Q: The target is an anti-sigma factor antagonist from Flavobacteriia.

Target sequence: MKFEIIEKPSYDLLVSKVEKIDASNATELRGLFTELQNKSRNKVVVDLSDTKYCDSSGLSALLLGHRNCRDTNGKFVVCGIQPMVDKLIKIAQLDKVLQIAGSREKAEQEIG

Starting minibinder: PSRSFEIERLPALLRRIFYRILRRKGYPVEEFPAGKFNAERLIEYLDDDDLDEFLREVERRFFA

Modelled complex:
Amino acid sequence: MKFEIIEKPSYDLLVSKVEKIDASNATELRGLFTELQNKSRNKVVVDLSDTKYCDSSGLSALLLGHRNCRDTNGKFVVCGIQPMVDKLIKIAQLDKVLQIAGSREKAEQEIG
Amino acid sequence: PSRSFEIERLPALLRRIFYRILRRKGYPVEEFPAGKFNAERLIEYLDDDDLDEFLREVERRFFA
Repeated sequence: MKFEIIEKPSYDLLVSKVEKIDASNATELRGLFTELQNKSRNKVVVDLSDTKYCDSSGLSALLLGHRNCRDTNGKFVVCGIQPMVDKLIKIAQLDKVLQIAGSREKAEQEIG
Repeated sequence: PSRSFEIERLPALLRRIFYRILRRKGYPVEEFPAGKFNAERLIEYLDDDDLDEFLREVERRFFA
């Protein structure tokens, strides 16, 4: 299992189980965000605590999830960002777009 | 090149990549304000394939 979705009463938690998100698994991640959109689920927390690396394919998938939630007045919060993932986000200046929380607990609070 | 040098040029580089994609798609790029790159406009104006292309170009230039 590469990614797990845990349905909560008022939001969905997506947990990455992979050390690296890249082209080999980013399509699966995109598919999960599309599935949530098809079910009208628009409050999502993504926990990347186990993920040390994420390339452009992975970041693009995260932005799909973000856009889907934004476009339906939902929320999309990412937590567990490690240094190498943080670097790519900052270079692309997507830290001004993605909502990043310092912990899963804070991300869940931000979801409301 | 130093990290501070790359950071100072980063907004102009990102804007150049973004405008190249917009011009190719036929958007009137003159409607976007001059100045530093604004990442919110990526999400507003690029579809998923264009956004993927943008991020691939950023990765290629900074991590290849």

A: All structures and outcomes here are computed predictions, and real binding may differ.

Q: What does L46Y do to the binder?

A: The predicted effect is negative. Binder L46 sits in a loop and hydrogen-bonds through its backbone to target R67. Tyrosine could in principle keep that bond, but the model cannot place this candidate reliably, so the contacts leave the loss unexplained.

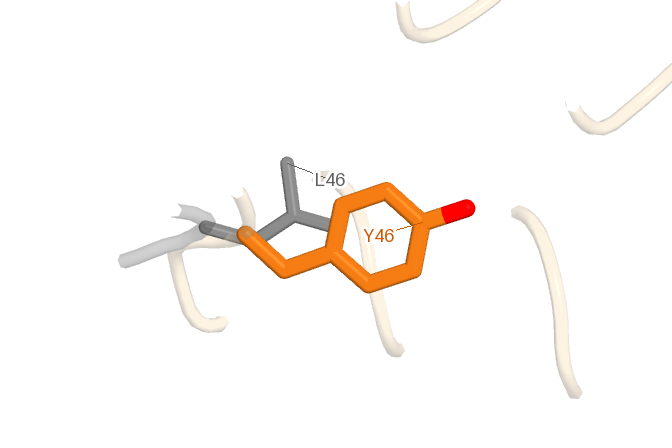
L46Y is shown with the old side chain gray and the new one orange; target residues, blue in these close-ups, are too distant to appear here. Here and below, any dashes link polar atoms that lie close in one sampled model; the text counts only contacts that most of the models share.

Q: What about L14K/I43R/D47N on the starting design?

A: Predicted affinity falls sharply. In the parent, L14 in helix 1 rests against target A92 and Q93, I43 in helix 2 meets target L63, R67 and V97, and loop residue D47 grazes target R67. The candidate has no dependable binding mode. An arginine beside target R67 may be repelled, though the swaps cannot be judged separately.

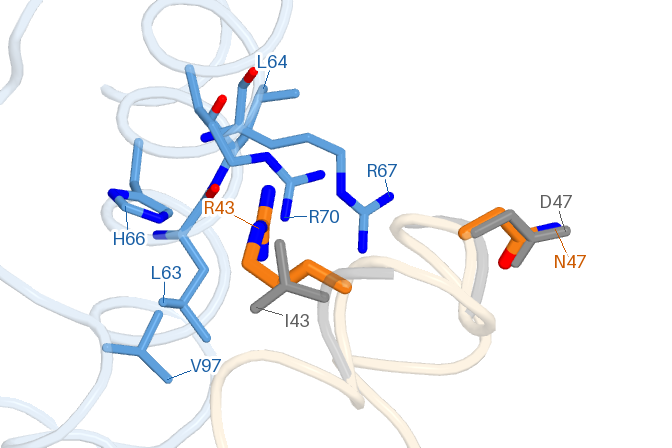
I43R/D47N is overlaid on the parent's pose, with target L63, L64, H66, R67, R70 and V97.

Q: And L14R/D48F/E59F?

A: This candidate is predicted to bind far more tightly and becomes the parent. Binder R14 keeps the contacts with target A92 and Q93 and adds a hydrogen bond to the backbone of target I91. In helix 3, F48 trades a salt bridge with target R67 for packing against target R30, S60 and A61.

Binder E59 hydrogen-bonds to target S56 but lies near the like charge of target D55, whereas F59 nestles against target S56, L59, L88, I91 and A92. Relieving repulsion and covering nonpolar surface plausibly help, although the gain belongs to the swaps together. Binder A39 also gains a hydrogen bond to target Q93, and binder D52 bonds to target S56 and S60.

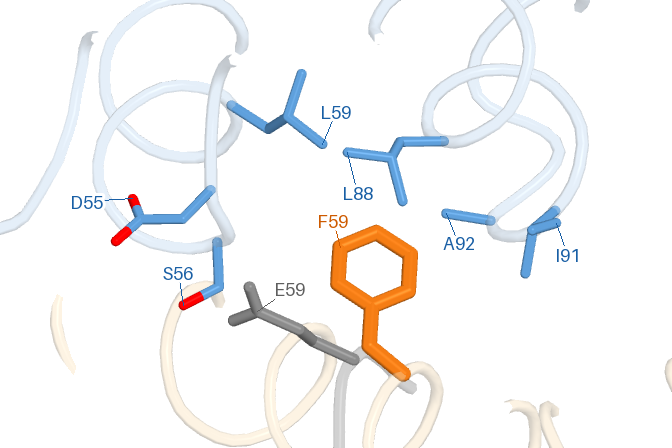
E59F is shown with target D55, S56, L59, L88, I91 and A92.

Q: How does E40Q/F62G/F63E fare?

A: The calculation strongly disfavors it. The parent's E40 forms a salt bridge with target R70, while F62 and F63, ending helix 3, cover target I91, with F63 also reaching target L88. No reliable complex emerges. Losing the charge pair, losing aromatic cover and loosening the helix with glycine could all contribute.

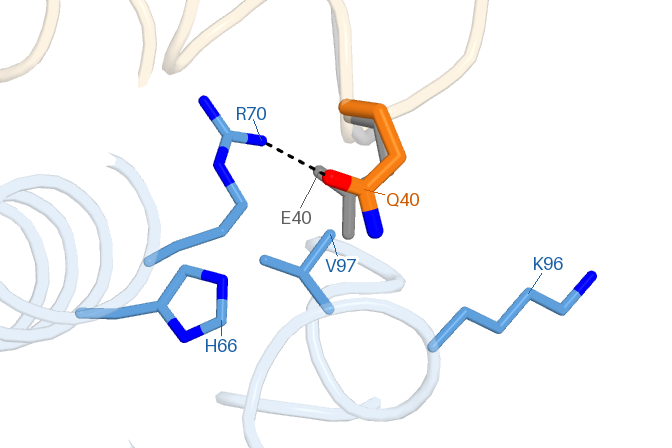
E40Q appears beside target H66, R70, K96 and V97.

Q: What happens with R3Y/I43L/D47Q?

A: By the model, it is much less likely to bind. Binder R3 has no lasting target contact and D47 only brushes target R67, but I43 fits against target L63, R67, R70 and V97. Leucine's different branching might spoil that fit, though the candidate's placement is uncertain and I43L is not isolated.

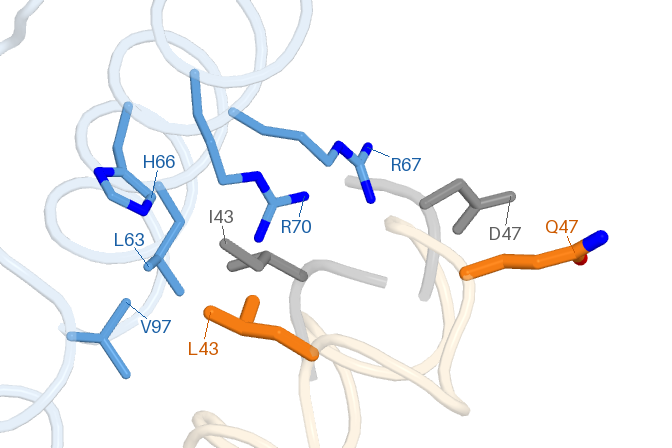
I43L/D47Q is shown with target L63, H66, R67, R70 and V97.

Q: What about L55Y?

A: The predicted effect is strongly negative. Binder L55, midway along helix 3, lies against target S56, L59 and S60. With tyrosine the model finds no convincing arrangement, perhaps because a larger ring with a polar tip fits poorly in a space suited to leucine.

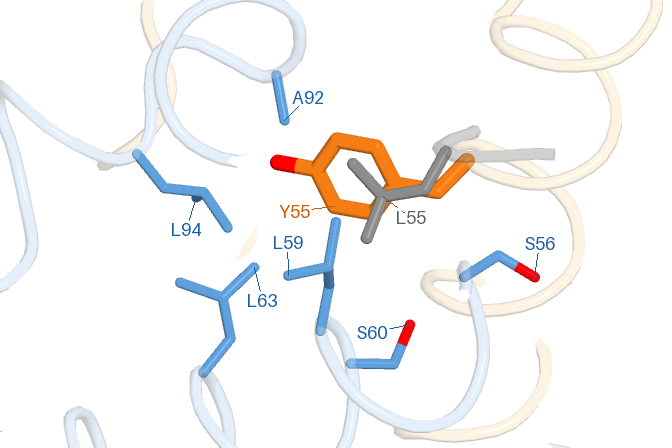
L55Y appears among target S56, L59, S60, L63, A92 and L94.

Q: And L51M?

A: Predicted affinity rises, and the swap is carried forward. Both side chains touch target L63 from helix 3, while nearby binder L55 gains contact with target L94. Flexible methionine may let the helix settle more snugly while keeping this position nonpolar.

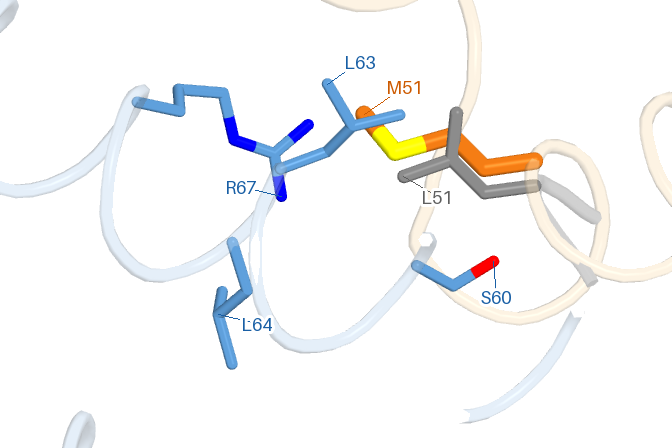
L51M is shown with target S60, L63, L64 and R67.

Q: What does L10Y/A39L/F59Q do?

A: It is predicted to bind much more weakly. In the parent, L10 touches target I91, A39 sits against target Q93, and F59 covers the nonpolar patch around target L88. The candidate cannot be placed with confidence. Crowding at binder positions 10 and 39 and added polarity at 59 are all possible causes.

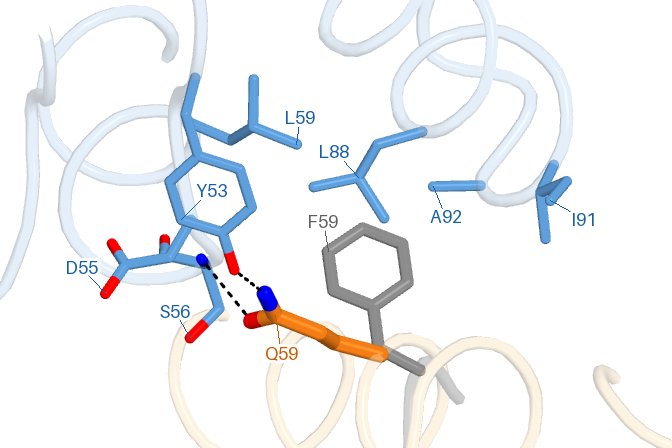
F59Q appears with target Y53, D55, S56, L59, L88, I91 and A92.

Q: How does F48N compare with the parent?

A: Predicted affinity falls steeply. Asparagine hydrogen-bonds to target R67 but gives up the ring's contacts with target R30, S60 and A61. Elsewhere, hydrogen bonds shift: binder R14 gains one to target Q93 as A39 loses its own, and binder D52 exchanges bonds to target S56 and S57 for one to S60. The new polar contacts apparently cannot replace the ring's packing.

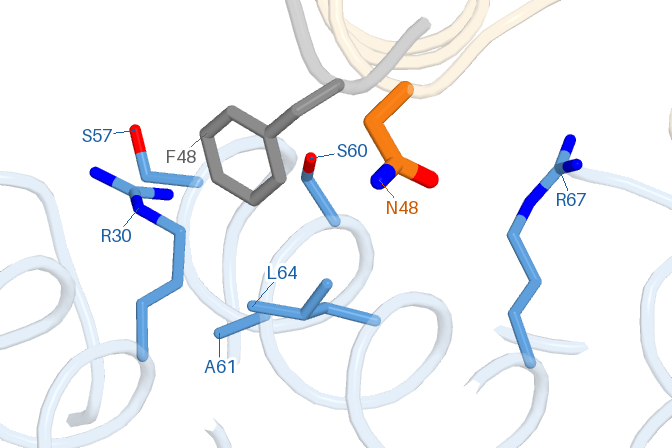
F48N is shown with target R30, S57, S60, A61, L64 and R67.

Q: And D49E?

A: The predicted effect is about neutral, so the parent stays. Binder D49, in helix 3, has no stable target contact, and the longer glutamate only just reaches target R30, probably too lightly to matter.

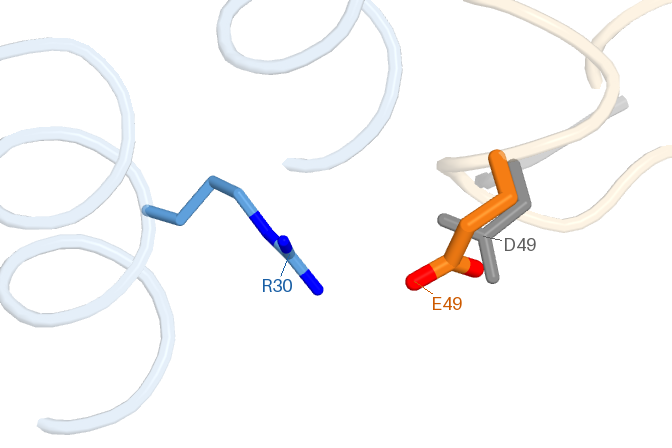
D49E appears beside target R30.

Q: What about F59Q alone?

A: It is heavily disfavored by the calculation. The parent's ring spans target S56, L59, L88, I91 and A92, and glutamine yields no trustworthy complex. This swap is thus damaging even without L10Y and A39L, suggesting that the patch needs a large hydrophobic partner.

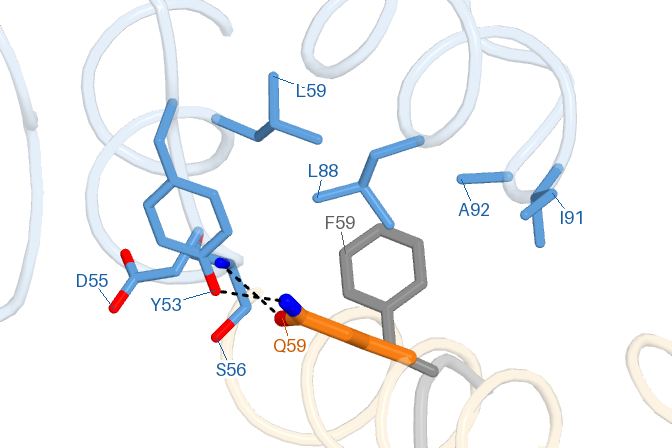
F59Q is shown among target Y53, D55, S56, L59, L88, I91 and A92.

Q: What comes of L46F/M51Q/F62G?

A: The model makes binding much less likely. Binder position 46 loses its backbone hydrogen bond to target R67, Q51 still meets target L63 but with a polar side chain, and G62 lets go of target I91. Binder F5 now touches that isoleucine, while the bond from binder A39 to target Q93 disappears. The cost may be spread across these sites.

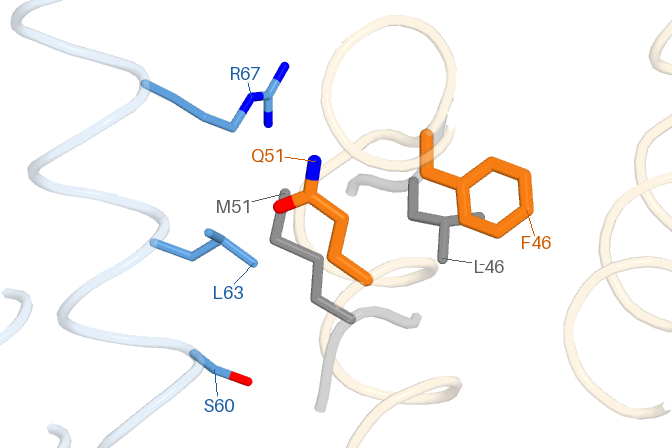
M51Q/L46F appears with target S60, L63 and R67.

Q: And R15A/E31Q/D52V?

A: The calculation favors it, making it the new parent. Binder positions 15, in helix 1, and 31, in a loop, have no persistent target contact before or after. In helix 3, V52 keeps a backbone hydrogen bond to target S60 but drops aspartate's contacts with target S56 and S57, and binder F59 also loses touch with target S56. The contacts do not explain the gain, and no single swap can be credited.

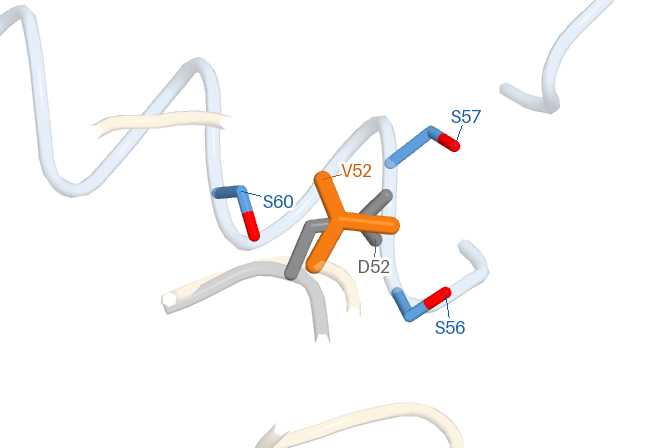
D52V is shown with target S56, S57 and S60.

Q: How does F48Q/V52D/F63L fare?

A: Its predicted effect is strongly negative. Binder Q48 and D52 hydrogen-bond to target S60, and Q48 touches target L64, but the ring's contacts with target R30 and A61 vanish. Binder L63 loses the hold that F63 has on target K87, L88 and I91, and the salt bridge to target R70 goes too. Hydrogen bonds again seem a poor exchange for aromatic packing.

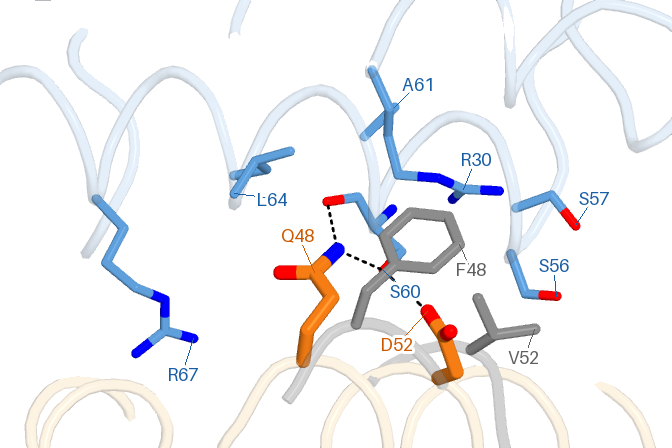
F48Q/V52D appears with target R30, S56, S57, S60, A61, L64 and R67.

Q: What about I7E/A39P/D49E?

A: Predicted affinity is essentially unchanged, and the parent is kept. Binder positions 7 and 49 make no sustained target contact. In helix 2, P39 loses the backbone hydrogen bond to target Q93 but still touches it and reaches target K96 and V97. Binder F37 leaves target Q93, while binder F48 and M51 pick up target L64, so gains and losses may cancel.

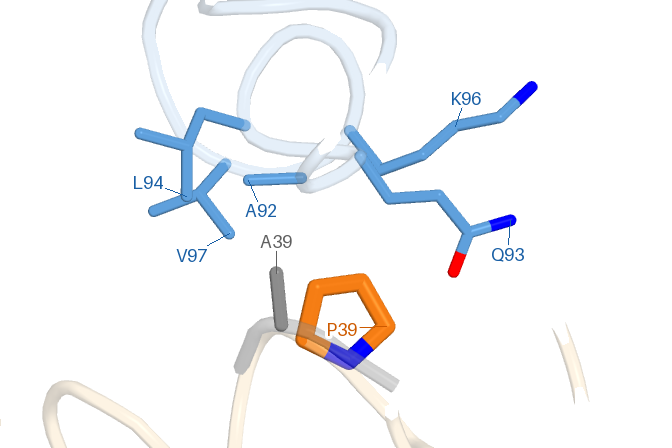
A39P is shown with target A92, Q93, L94, K96 and V97.

Q: What does L42F/F48W/F59N do?

A: This candidate is predicted to bind far more weakly. In helix 2, F42 meets target L63 and L94 more fully than leucine does, and W48 keeps phenylalanine's partners. Binder N59, however, retains only target L88, abandoning target L59, I91 and A92. That resembles the F59Q result and may be the main cost, though the A39 hydrogen bond and E40 salt bridge on the binder are also lost.

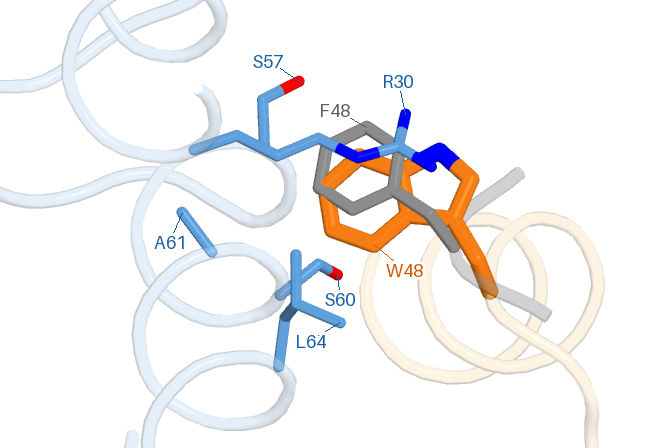
F48W appears with target R30, S57, S60, A61 and L64.

Q: And L10D/F48M/L55V?

A: Predicted affinity falls a long way. Binder D10 loses target I91, M48 touches target S60 and L64 but leaves R30 and A61, and the shorter V55 keeps target S56 while losing L59, S60 and L94. Binder V58 gains target I91, but binder A39 and E40 again lose their polar links. Thinner hydrophobic packing overall is a plausible cause.

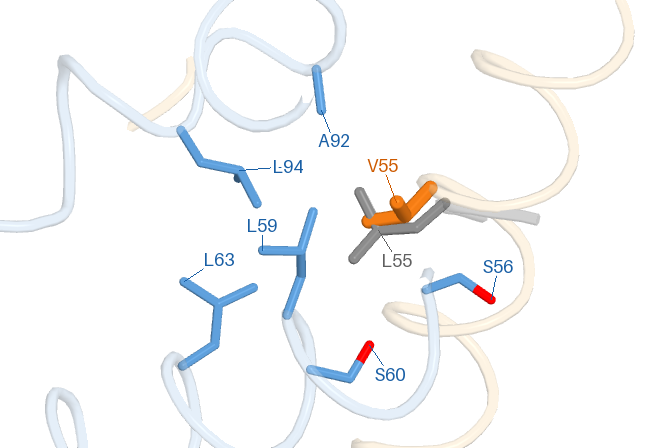
L55V is shown with target S56, L59, S60, L63, A92 and L94.

Q: What happens with L55D?

A: The calculation strongly disfavors it. The parent's leucine contacts target S56, L59, S60 and L94, while aspartate leaves the binder without a well-defined position. Burying a charge beside the target's leucines is probably costly.

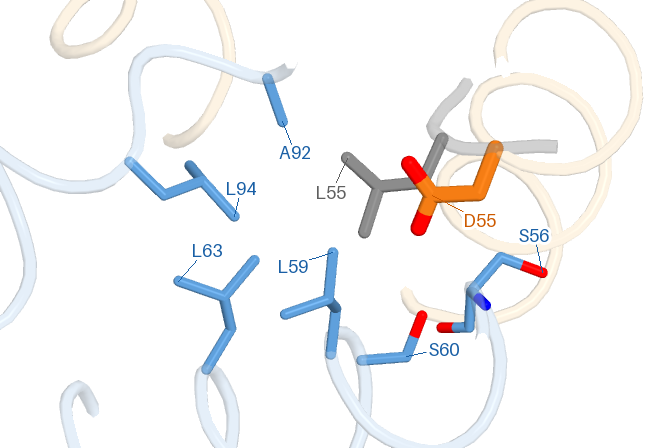
L55D appears among target S56, L59, S60, L63, A92 and L94.

Q: Which design is best overall?

A: The one carrying L14R/R15A/E31Q/D48F/L51M/D52V/E59F. It is predicted to bind far more tightly than the start, with a confidently modelled interface.

Its sequence: PSRSFEIERLPALRARIFYRILRRKGYPVEQFPAGKFNAERLIEYLDFDDMVEFLREVFRRFFA

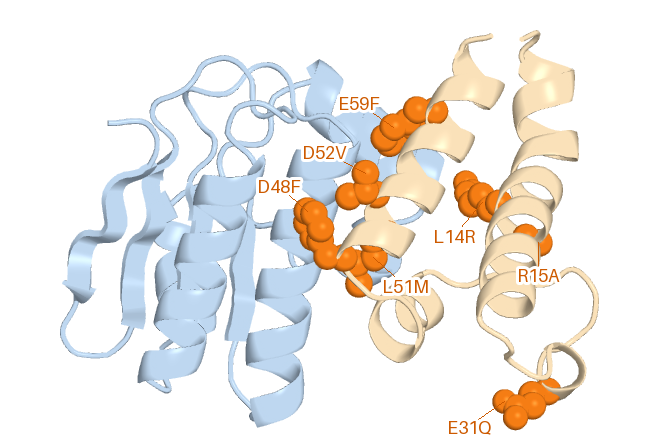
The final complex has the target in pale blue and the binder in pale orange, with side chains that differ from the start as orange spheres.

Q: What does this target want from a binder?

A: The predictions favor a hydrophobic face on helix 3. Single swaps give the clearest support: phenylalanine at binder position 59 against target L59, L88, I91 and A92; phenylalanine at 48 against target R30, S60 and A61; leucine at 55 against target L59 and L94; and methionine at 51 against target L63.

Combined swaps suggest, less firmly, keeping binder L10, F62 and F63 around target I91, and binder I43 against target R67 and V97. The favored design adds polar links from binder R14 to the backbone of target I91, from binder E40 to target R70, and from the backbone of binder L46 to target R67. Binder position 49 tolerates either acidic residue.

The model argues against polar replacements at binder positions 48 and 59, tyrosine or aspartate at 55, and tyrosine at 46. Extra hydrogen bonds are not expected to make up for lost hydrophobic packing here.